# Reshaping an antibody Fv against a VOC domain-containing protein

A lysine stands out from a short loop of the target, a VOC domain-containing protein from Bacteroidota, and both chains of the starting antibody Fv reach for it. The light chain covers the helix leading into this loop, and the heavy chain follows the strand leading out. Nothing here rests on measurement; every structure and outcome is predicted.

Target sequence: MKEITKIKETCLYIKDLDAAKDFYHGKLGLGIIHHEPGKHIFFRAGSSVLLCFNPEDSKAKKSPPPHYAEGNQHFAFEVEQKDYDAVKAQIASLGIKIIDQLVWKSGQESFYFNDPEGNVLEFVPIGVWD

Starting Fv: VH: EVQLVESGGGLVQPKGSLKLSCAASGFTFSGFSMNWVRQAPGKGLEWVARIQREIADYVTYYADSVKDRFTISRDDSQSMLYLQMNNLKTEDTAMYYCVRGNFQYWGQGTSVTVSS VL: DIQMTQSPASLSASVGETVTITCRASGNIEIFVAWFQQKQGKSPQLLVYNAKNLDDGVPSRFSGSGSGTQYSLKINSLQPEDFGSYYCQHATPTTTTFGGGTKLEIK

In silico complex, binder last:
Amino acid sequence: MKEITKIKETCLYIKDLDAAKDFYHGKLGLGIIHHEPGKHIFFRAGSSVLLCFNPEDSKAKKSPPPHYAEGNQHFAFEVEQKDYDAVKAQIASLGIKIIDQLVWKSGQESFYFNDPEGNVLEFVPIGVWD
Amino acid sequence: EVQLVESGGGLVQPKGSLKLSCAASGFTFSGFSMNWVRQAPGKGLEWVARIQREIADYVTYYADSVKDRFTISRDDSQSMLYLQMNNLKTEDTAMYYCVRGNFQYWGQGTSVTVSS
Amino acid sequence: DIQMTQSPASLSASVGETVTITCRASGNIEIFVAWFQQKQGKSPQLLVYNAKNLDDGVPSRFSGSGSGTQYSLKINSLQPEDFGSYYCQHATPTTTTFGGGTKLEIK
Repeated sequence: MKEITKIKETCLYIKDLDAAKDFYHGKLGLGIIHHEPGKHIFFRAGSSVLLCFNPEDSKAKKSPPPHYAEGNQHFAFEVEQKDYDAVKAQIASLGIKIIDQLVWKSGQESFYFNDPEGNVLEFVPIGVWD
Repeated sequence: EVQLVESGGGLVQPKGSLKLSCAASGFTFSGFSMNWVRQAPGKGLEWVARIQREIADYVTYYADSVKDRFTISRDDSQSMLYLQMNNLKTEDTAMYYCVRGNFQYWGQGTSVTVSS
Repeated sequence: DIQMTQSPASLSASVGETVTITCRASGNIEIFVAWFQQKQGKSPQLLVYNAKNLDDGVPSRFSGSGSGTQYSLKINSLQPEDFGSYYCQHATPTTTTFGGGTKLEIK
């Protein structure tokens, strides 16, 4: 088998896509790739993409194959170690509550926070899990 | 509703031992780091210990005042946090609070008195 | 380790007055400061996080400010339920430090 290099797409199922736009684009600064109001909005996250779908619209589609989920999801954004402290301070300055923090076996830190619908987000520096 | 309920406090003699418990409910206990914070009568708040989650190998941290005498531990299957206190001193007399990772949620506390 | 020096240690004020409590860190803690209120016989409650953000349900008469090493909690139009003790706090993923506290009493 040829080497798989990364997970290219991560999906969230978001009831209020306008709030998601204000949060992921407005606060976090992710570029918008595609926006279909009420249906979905897609963001750029480095070389990967974050795909936010309205769950009722996505569940009801026949093409492409339908997908949806319920409940709070989790993923982490990765940043350079030299940028980690600045990103953490920026998140705090935007009024976002840090809900927990960790020190990994490597000695590197990460922190957790919520999006508007309670999904659990994290920032990790490069090297965690290496 | 997040709830943290401490128990196990009481009267104990100097050099004695006591184990505190904290029962957690209303959230996924295994998903959070946990702390103990204490408050001596008429005094301020003093952080005592922290324990991380399983994904971070349950690493623990202690205030210098309790290091080597106190042991923080957790049982994620029962949603319980513990504090084993050994070689107790009169200075350890305090209300002991169970506190969730970002210090937003506190228990009601359990009282420990170390006296002859 | 960062130490937090809180002042004043006690403060008397009348209902309707504006009061300010200060906290000085021994080193730069950026904005990673929280403020807690503790009423007599009760556990502490979070008021402010990240120096200036009110926790849910906290009245808008509370405000936090500061940067670097100096931070403040301000209470405008003091109400009877605001009396009690106040603590500043700085926490890292490994350690936590509280200020010495301020007892706010009705004049």

Numbering runs sequentially along each chain. Antibody residues are marked heavy or light, and unmarked ones belong to the target.

The lysine is K97, which forms a salt bridge with light D55 and lies against light Y49 and heavy Q104. On the strand, D100 pairs with heavy S33 and heavy R50, while CDR-H2 covers L102, V103 and W104. Each mutant is built on, and compared with, the parent: the best design up to that point.

## 1. Light Y49→L and light D55→E

One would expect the light Y49→L, light D55→E mutant to bind far more weakly than the parent. Light Y49, a framework residue, hydrogen-bonds to the G95 backbone and lies against K97, whose charge is met by light D55 in CDR-L2. Leucine cannot make that hydrogen bond, and glutamate holds its charge on a longer arm. The mutant has no reliable pose, so either change could be responsible. Both are dropped.

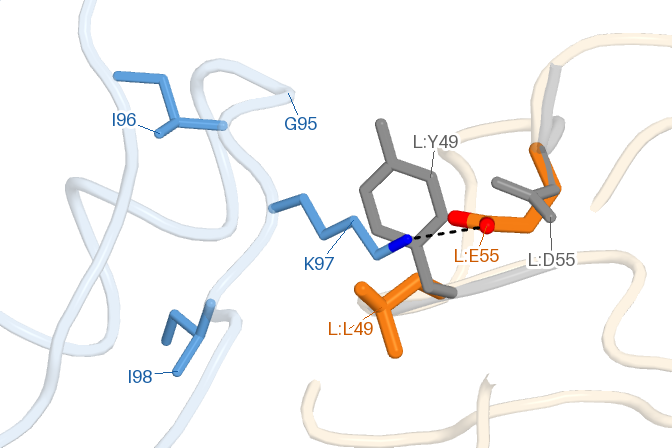
Light Y49→L and D55→E near G95, I96, K97 and I98, with old side chains in gray, new ones in orange and target residues in blue. Dashes in these pictures mark polar contacts in a single prediction; the description keeps to bonds found in a majority of the models.

## 2. Light E30→F

The affinity of the light E30→F mutant is estimated to be lower than the parent's. The glutamate in CDR-L1 only grazes A89, and phenylalanine finds no lasting partner, although heavy R53 now packs against Y112. The contacts do not explain the loss; an exposed hydrophobic ring may simply suit this edge poorly. The parent stays.

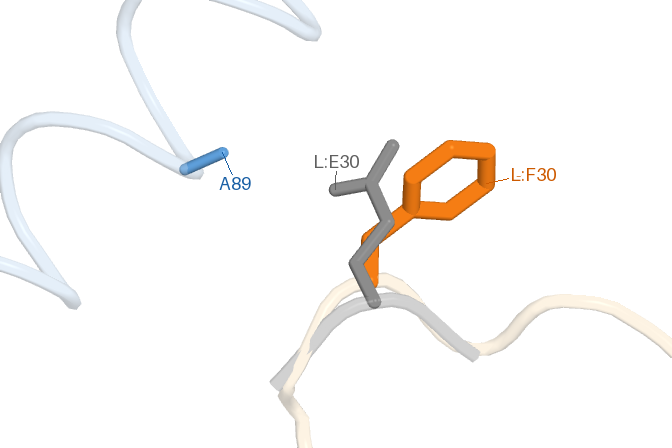
Light E30→F beside A89.

## 3. Heavy R53→M and heavy N102→D

With heavy R53→M and heavy N102→D, predicted affinity declines sharply. Heavy R53 in CDR-H2 hydrogen-bonds to Y112, and heavy N102 in CDR-H3 rests on I99. Methionine gives up the hydrogen bond, while aspartate puts a negative charge beside a hydrophobic residue and near D100. Either could be costly, but the model cannot place this mutant with confidence, and neither change is kept.

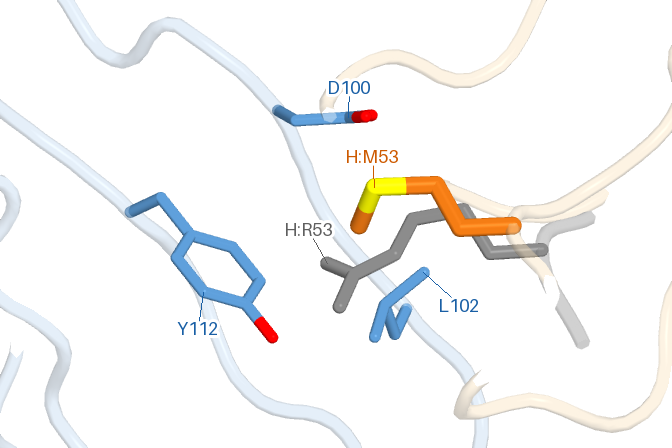
Heavy R53→M with D100, L102 and Y112.

## 4. Heavy F32→M and light F32→S

Trying heavy F32→M with light F32→S leaves binding about level, per the model. In CDR-L1, serine loses the ring's packing against K88, A89 and A92. In CDR-H1, methionine settles onto D100, where phenylalanine only brushes I99 and D100. Heavy N102 also gains packing on I98 and hydrogen bonds to the backbones of I98 and I99. Gains on the heavy side may offset the loss on the helix. The parent is retained.

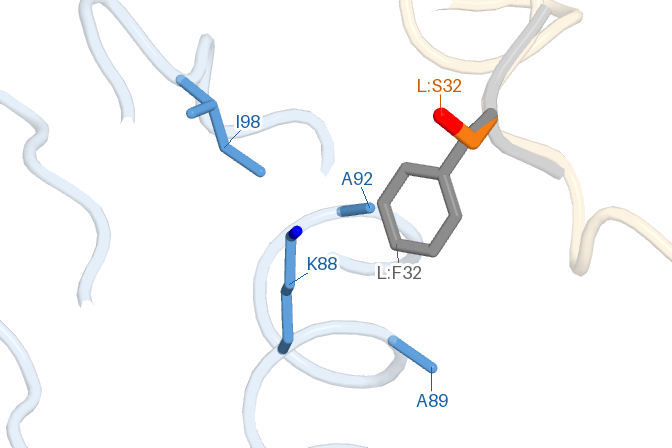
Light F32→S with K88, A89, A92 and I98.

## 5. Light N53→L and light P93→Y

The light N53→L, light P93→Y mutant would be expected to bind much more weakly than the parent. Light N53 in CDR-L2 sits on G95, and light P93 in CDR-L3 fits against Q101 and E109. Leucine removes a polar group, and tyrosine brings a large ring to a spot filled by compact proline. Crowding is plausible, but no dependable pose shows it. Both changes are discarded.

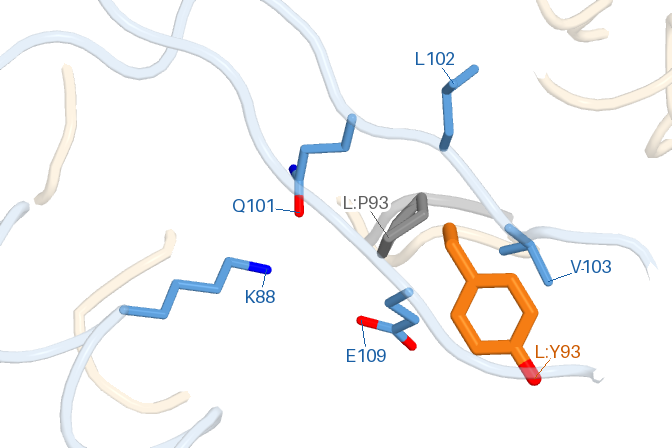
Light P93→Y, laid onto the parent's pose, with K88, Q101, L102, V103 and E109.

## 6. Heavy N102→I and light Y49→V

For heavy N102→I with light Y49→V, affinity is estimated to be far below the parent's. Isoleucine looks a reasonable neighbour for I99, but valine has neither the hydroxyl that bonds to G95 nor the ring that lies along K97. Again the pose is uncertain. Both positions have now appeared in other unfavorable pairs, so neither can be singled out, and the parent stands.

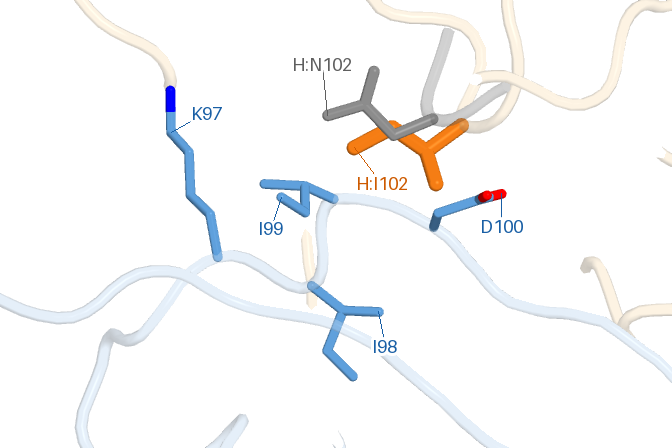
Heavy N102→I with K97, I98, I99 and D100.

## 7. Heavy Q52→F and light P93→Y

With heavy Q52→F and light P93→Y, modelled affinity falls steeply. Heavy Q52 in CDR-H2 packs against L102 and V103 and hydrogen-bonds to the V103 backbone. Phenylalanine could supply packing but cannot satisfy a backbone polar group. No trustworthy pose emerges, as in the other mutant carrying light Y93, which casts suspicion on that ring without isolating it. Neither change goes forward.

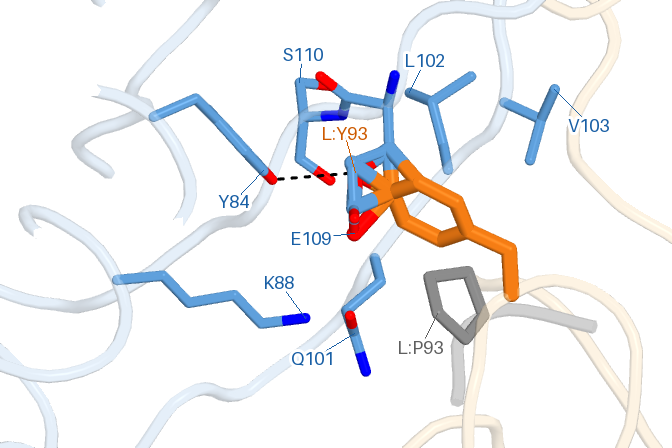
Light P93→Y with Y84, K88, Q101, L102, V103, E109 and S110.

## 8. Heavy S33→T

When heavy S33→T is tried, predicted binding rises. The serine in CDR-H1 hydrogen-bonds to D100 through both its backbone and its side chain. Threonine preserves this arrangement and also packs against D100. Its extra methyl group probably fills a little space and steadies the hydroxyl. As the only change, it earns the credit, and this mutant becomes the parent.

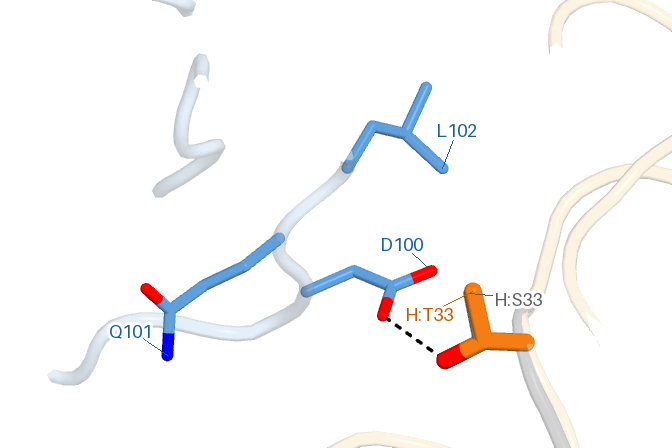
Heavy S33→T with D100, Q101 and L102.

## 9. Heavy G101→A and light I31→V

One would expect heavy G101→A with light I31→V to bind more tightly than the parent. In CDR-H3, alanine packs against D100, which glycine hardly reaches. In CDR-L1, valine only skims A89, A92 and S93, where isoleucine rests on the last two. Meanwhile heavy T33 loses its packing on D100, and heavy R50 its salt bridge.

With so much lost, the contacts do not readily explain the gain. Alanine may fit D100 better or stiffen its loop, but its effect is not separated from the valine's. Both changes enter the new parent.

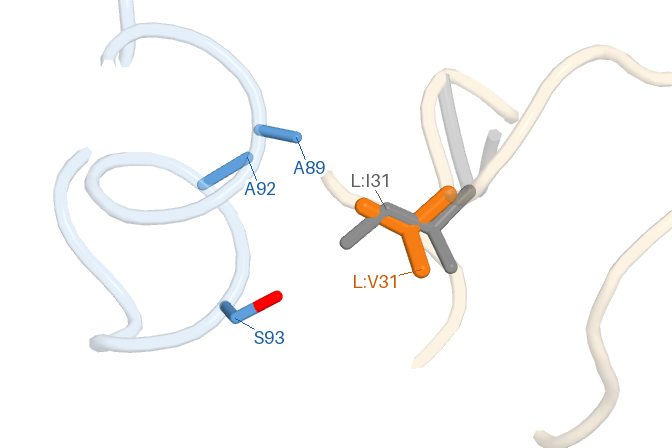
Light I31→V with A89, A92 and S93.

## 10. Light A91→T

The light A91→T mutant's affinity is estimated to be close to the parent's. Alanine at this CDR-L3 position has no persistent contact, and threonine just reaches Q101 without forming a hydrogen bond. The extra bulk seems tolerated but of little use, and it is not adopted.

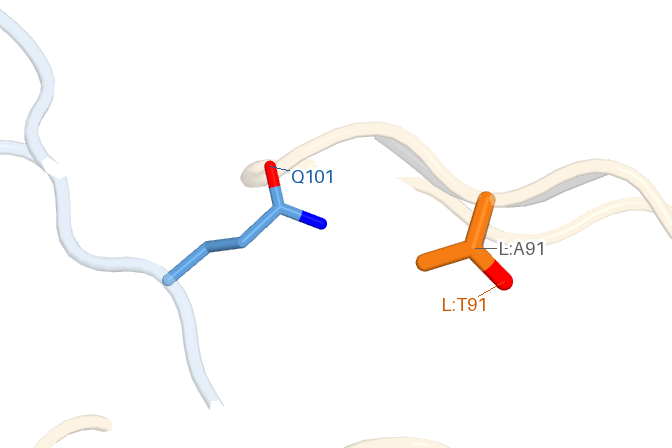
Light A91→T beside Q101.

## 11. Heavy T33→A and heavy I55→A

For heavy T33→A with heavy I55→A, predicted affinity declines greatly. The first change removes the hydroxyl that bonds to D100. The second trims the CDR-H2 side chain that packs against W104 and W129. A polar anchor and a hydrophobic one thus go together, and the pose becomes too uncertain to say which matters more. The parent keeps both residues.

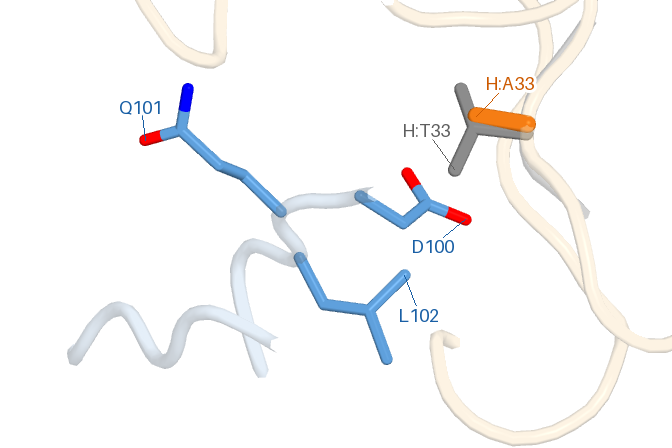
Heavy T33→A, laid onto the parent's pose, with D100, Q101 and L102.

## 12. Light N53→F and light P93→T

Trying light N53→F with light P93→T raises binding, per the model. Where asparagine covers only G95, phenylalanine spreads across S93, L94 and G95 at the end of the helix. Threonine keeps proline's packing on Q101 and E109, hydrogen-bonds to both, and extends to L102 and V103.

A flat ring appears to suit the helix end, and a small hydroxyl-bearing residue the polar spot on the strands. The earlier leucine and tyrosine at these positions offer neither feature. Either change could drive the gain, and both pass into the new parent.

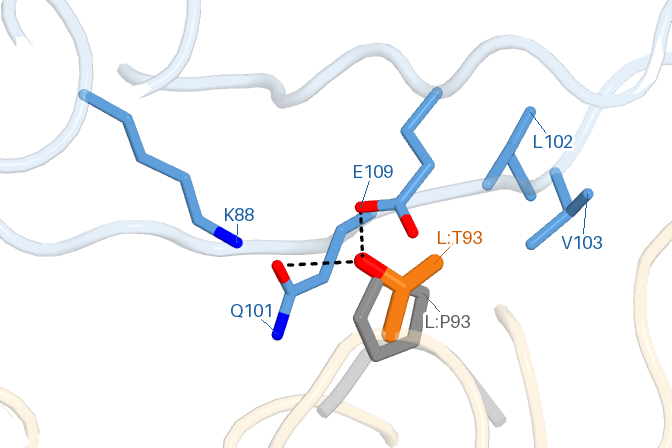
Light P93→T with K88, Q101, L102, V103 and E109.

## 13. Light Y49→S and light F53→Y

The light Y49→S, light F53→Y mutant is expected to bind more weakly than the parent. Tyrosine at light 53 keeps the ring's packing and adds a hydrogen bond to the S93 backbone. Serine at light 49, however, loses the hydrogen bond and packing at G95 and scarcely reaches K97. That loss is the likelier cause, consistent with the leucine and valine mutants at light 49. Both changes are set aside.

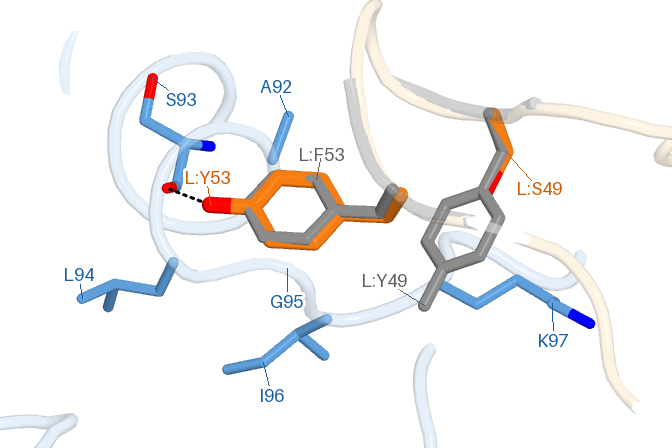
Light F53→Y and Y49→S with A92, S93, L94, G95, I96 and K97.

## 14. Heavy N102→I and light D55→V

With heavy N102→I and light D55→V, affinity is estimated to be much lower than the parent's. Isoleucine widens the packing from I99 to include K97 and I98, but valine abandons the K97 salt bridge. Elsewhere, heavy Q104 gains a hydrogen bond to K97, and the light T92 backbone gains one to Q101. Light T93 loses its bond to Q101, and heavy R53 its packing on L102.

Leaving K97 without its countercharge is a plausible cause, though every replacement of heavy N102 also belongs to an unfavorable pair. The parent is unchanged.

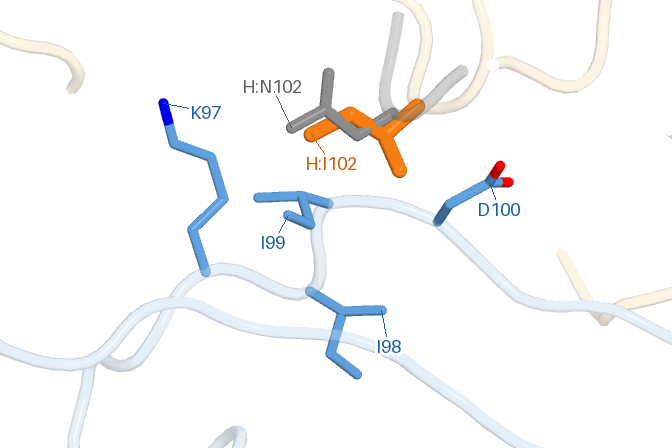
The heavy N102→I change of this mutant, with K97, I98, I99 and D100.

## 15. Light E30→N and light K52→N

For light E30→N with light K52→N, computed affinity holds roughly steady. The original residues, in CDR-L1 and CDR-L2, only brush A89 and S93 respectively, and neither asparagine makes a stable contact. These edge positions seem to accept a neutral polar residue, in contrast to phenylalanine at light 30. The parent remains.

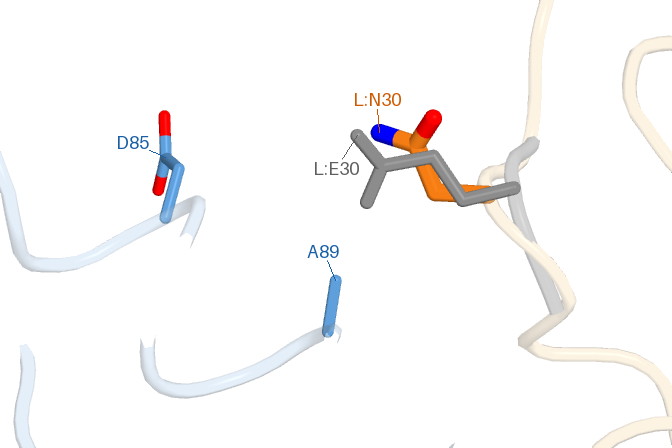
Light E30→N with D85 and A89.

## What the target wants from a binder

The best design is mutant 12, which carries heavy S33→T and G101→A with light I31→V, N53→F and P93→T. It is predicted to bind far more tightly than the starting Fv, with a confidently modelled interface.

Final Fv: VH: EVQLVESGGGLVQPKGSLKLSCAASGFTFSGFTMNWVRQAPGKGLEWVARIQREIADYVTYYADSVKDRFTISRDDSQSMLYLQMNNLKTEDTAMYYCVRANFQYWGQGTSVTVSS VL: DIQMTQSPASLSASVGETVTITCRASGNIEVFVAWFQQKQGKSPQLLVYNAKFLDDGVPSRFSGSGSGTQYSLKINSLQPEDFGSYYCQHATTTTTTFGGGTKLEIK

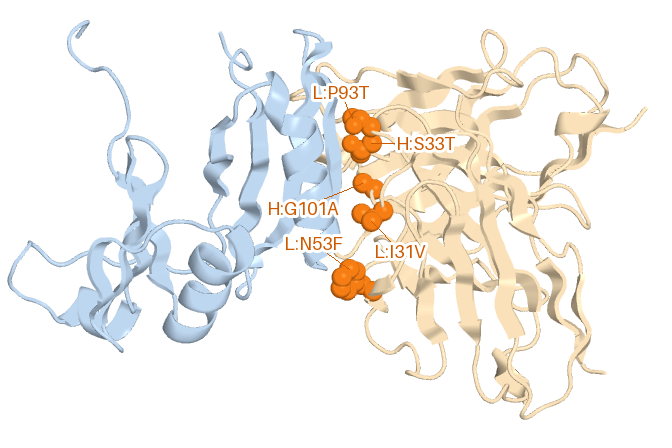
The whole final complex, with the target in pale blue, the Fv in pale orange and side chains that differ from the start as orange spheres.

Around K97, the predictions favor tyrosine at light 49 and aspartate at light 55, which supply packing, a hydrogen bond to G95 and a countercharge. Light N50 bonds to the nearby backbone, and an aromatic ring at light 53 covers the helix end. Light F32 packs on the helix too, though one mutant loses it without a net predicted cost.

Along the strands, the predictions favor small side chains that fit closely: threonine at heavy 33 and alanine at heavy 101 against D100, and threonine at light 93 against Q101 and E109. They also support keeping heavy Q52 for the V103 backbone, heavy R53 for Y112, heavy I55 for the tryptophans and heavy N102 beside I99. Only heavy T33 shows its benefit alone; the other preferences are inferred from paired changes and contacts.

The predictions argue against shrinking light Y49, altering light D55, placing large rings at light 30, light 93 or heavy 52, and trading established hydrogen bonds or salt bridges for hydrophobic bulk.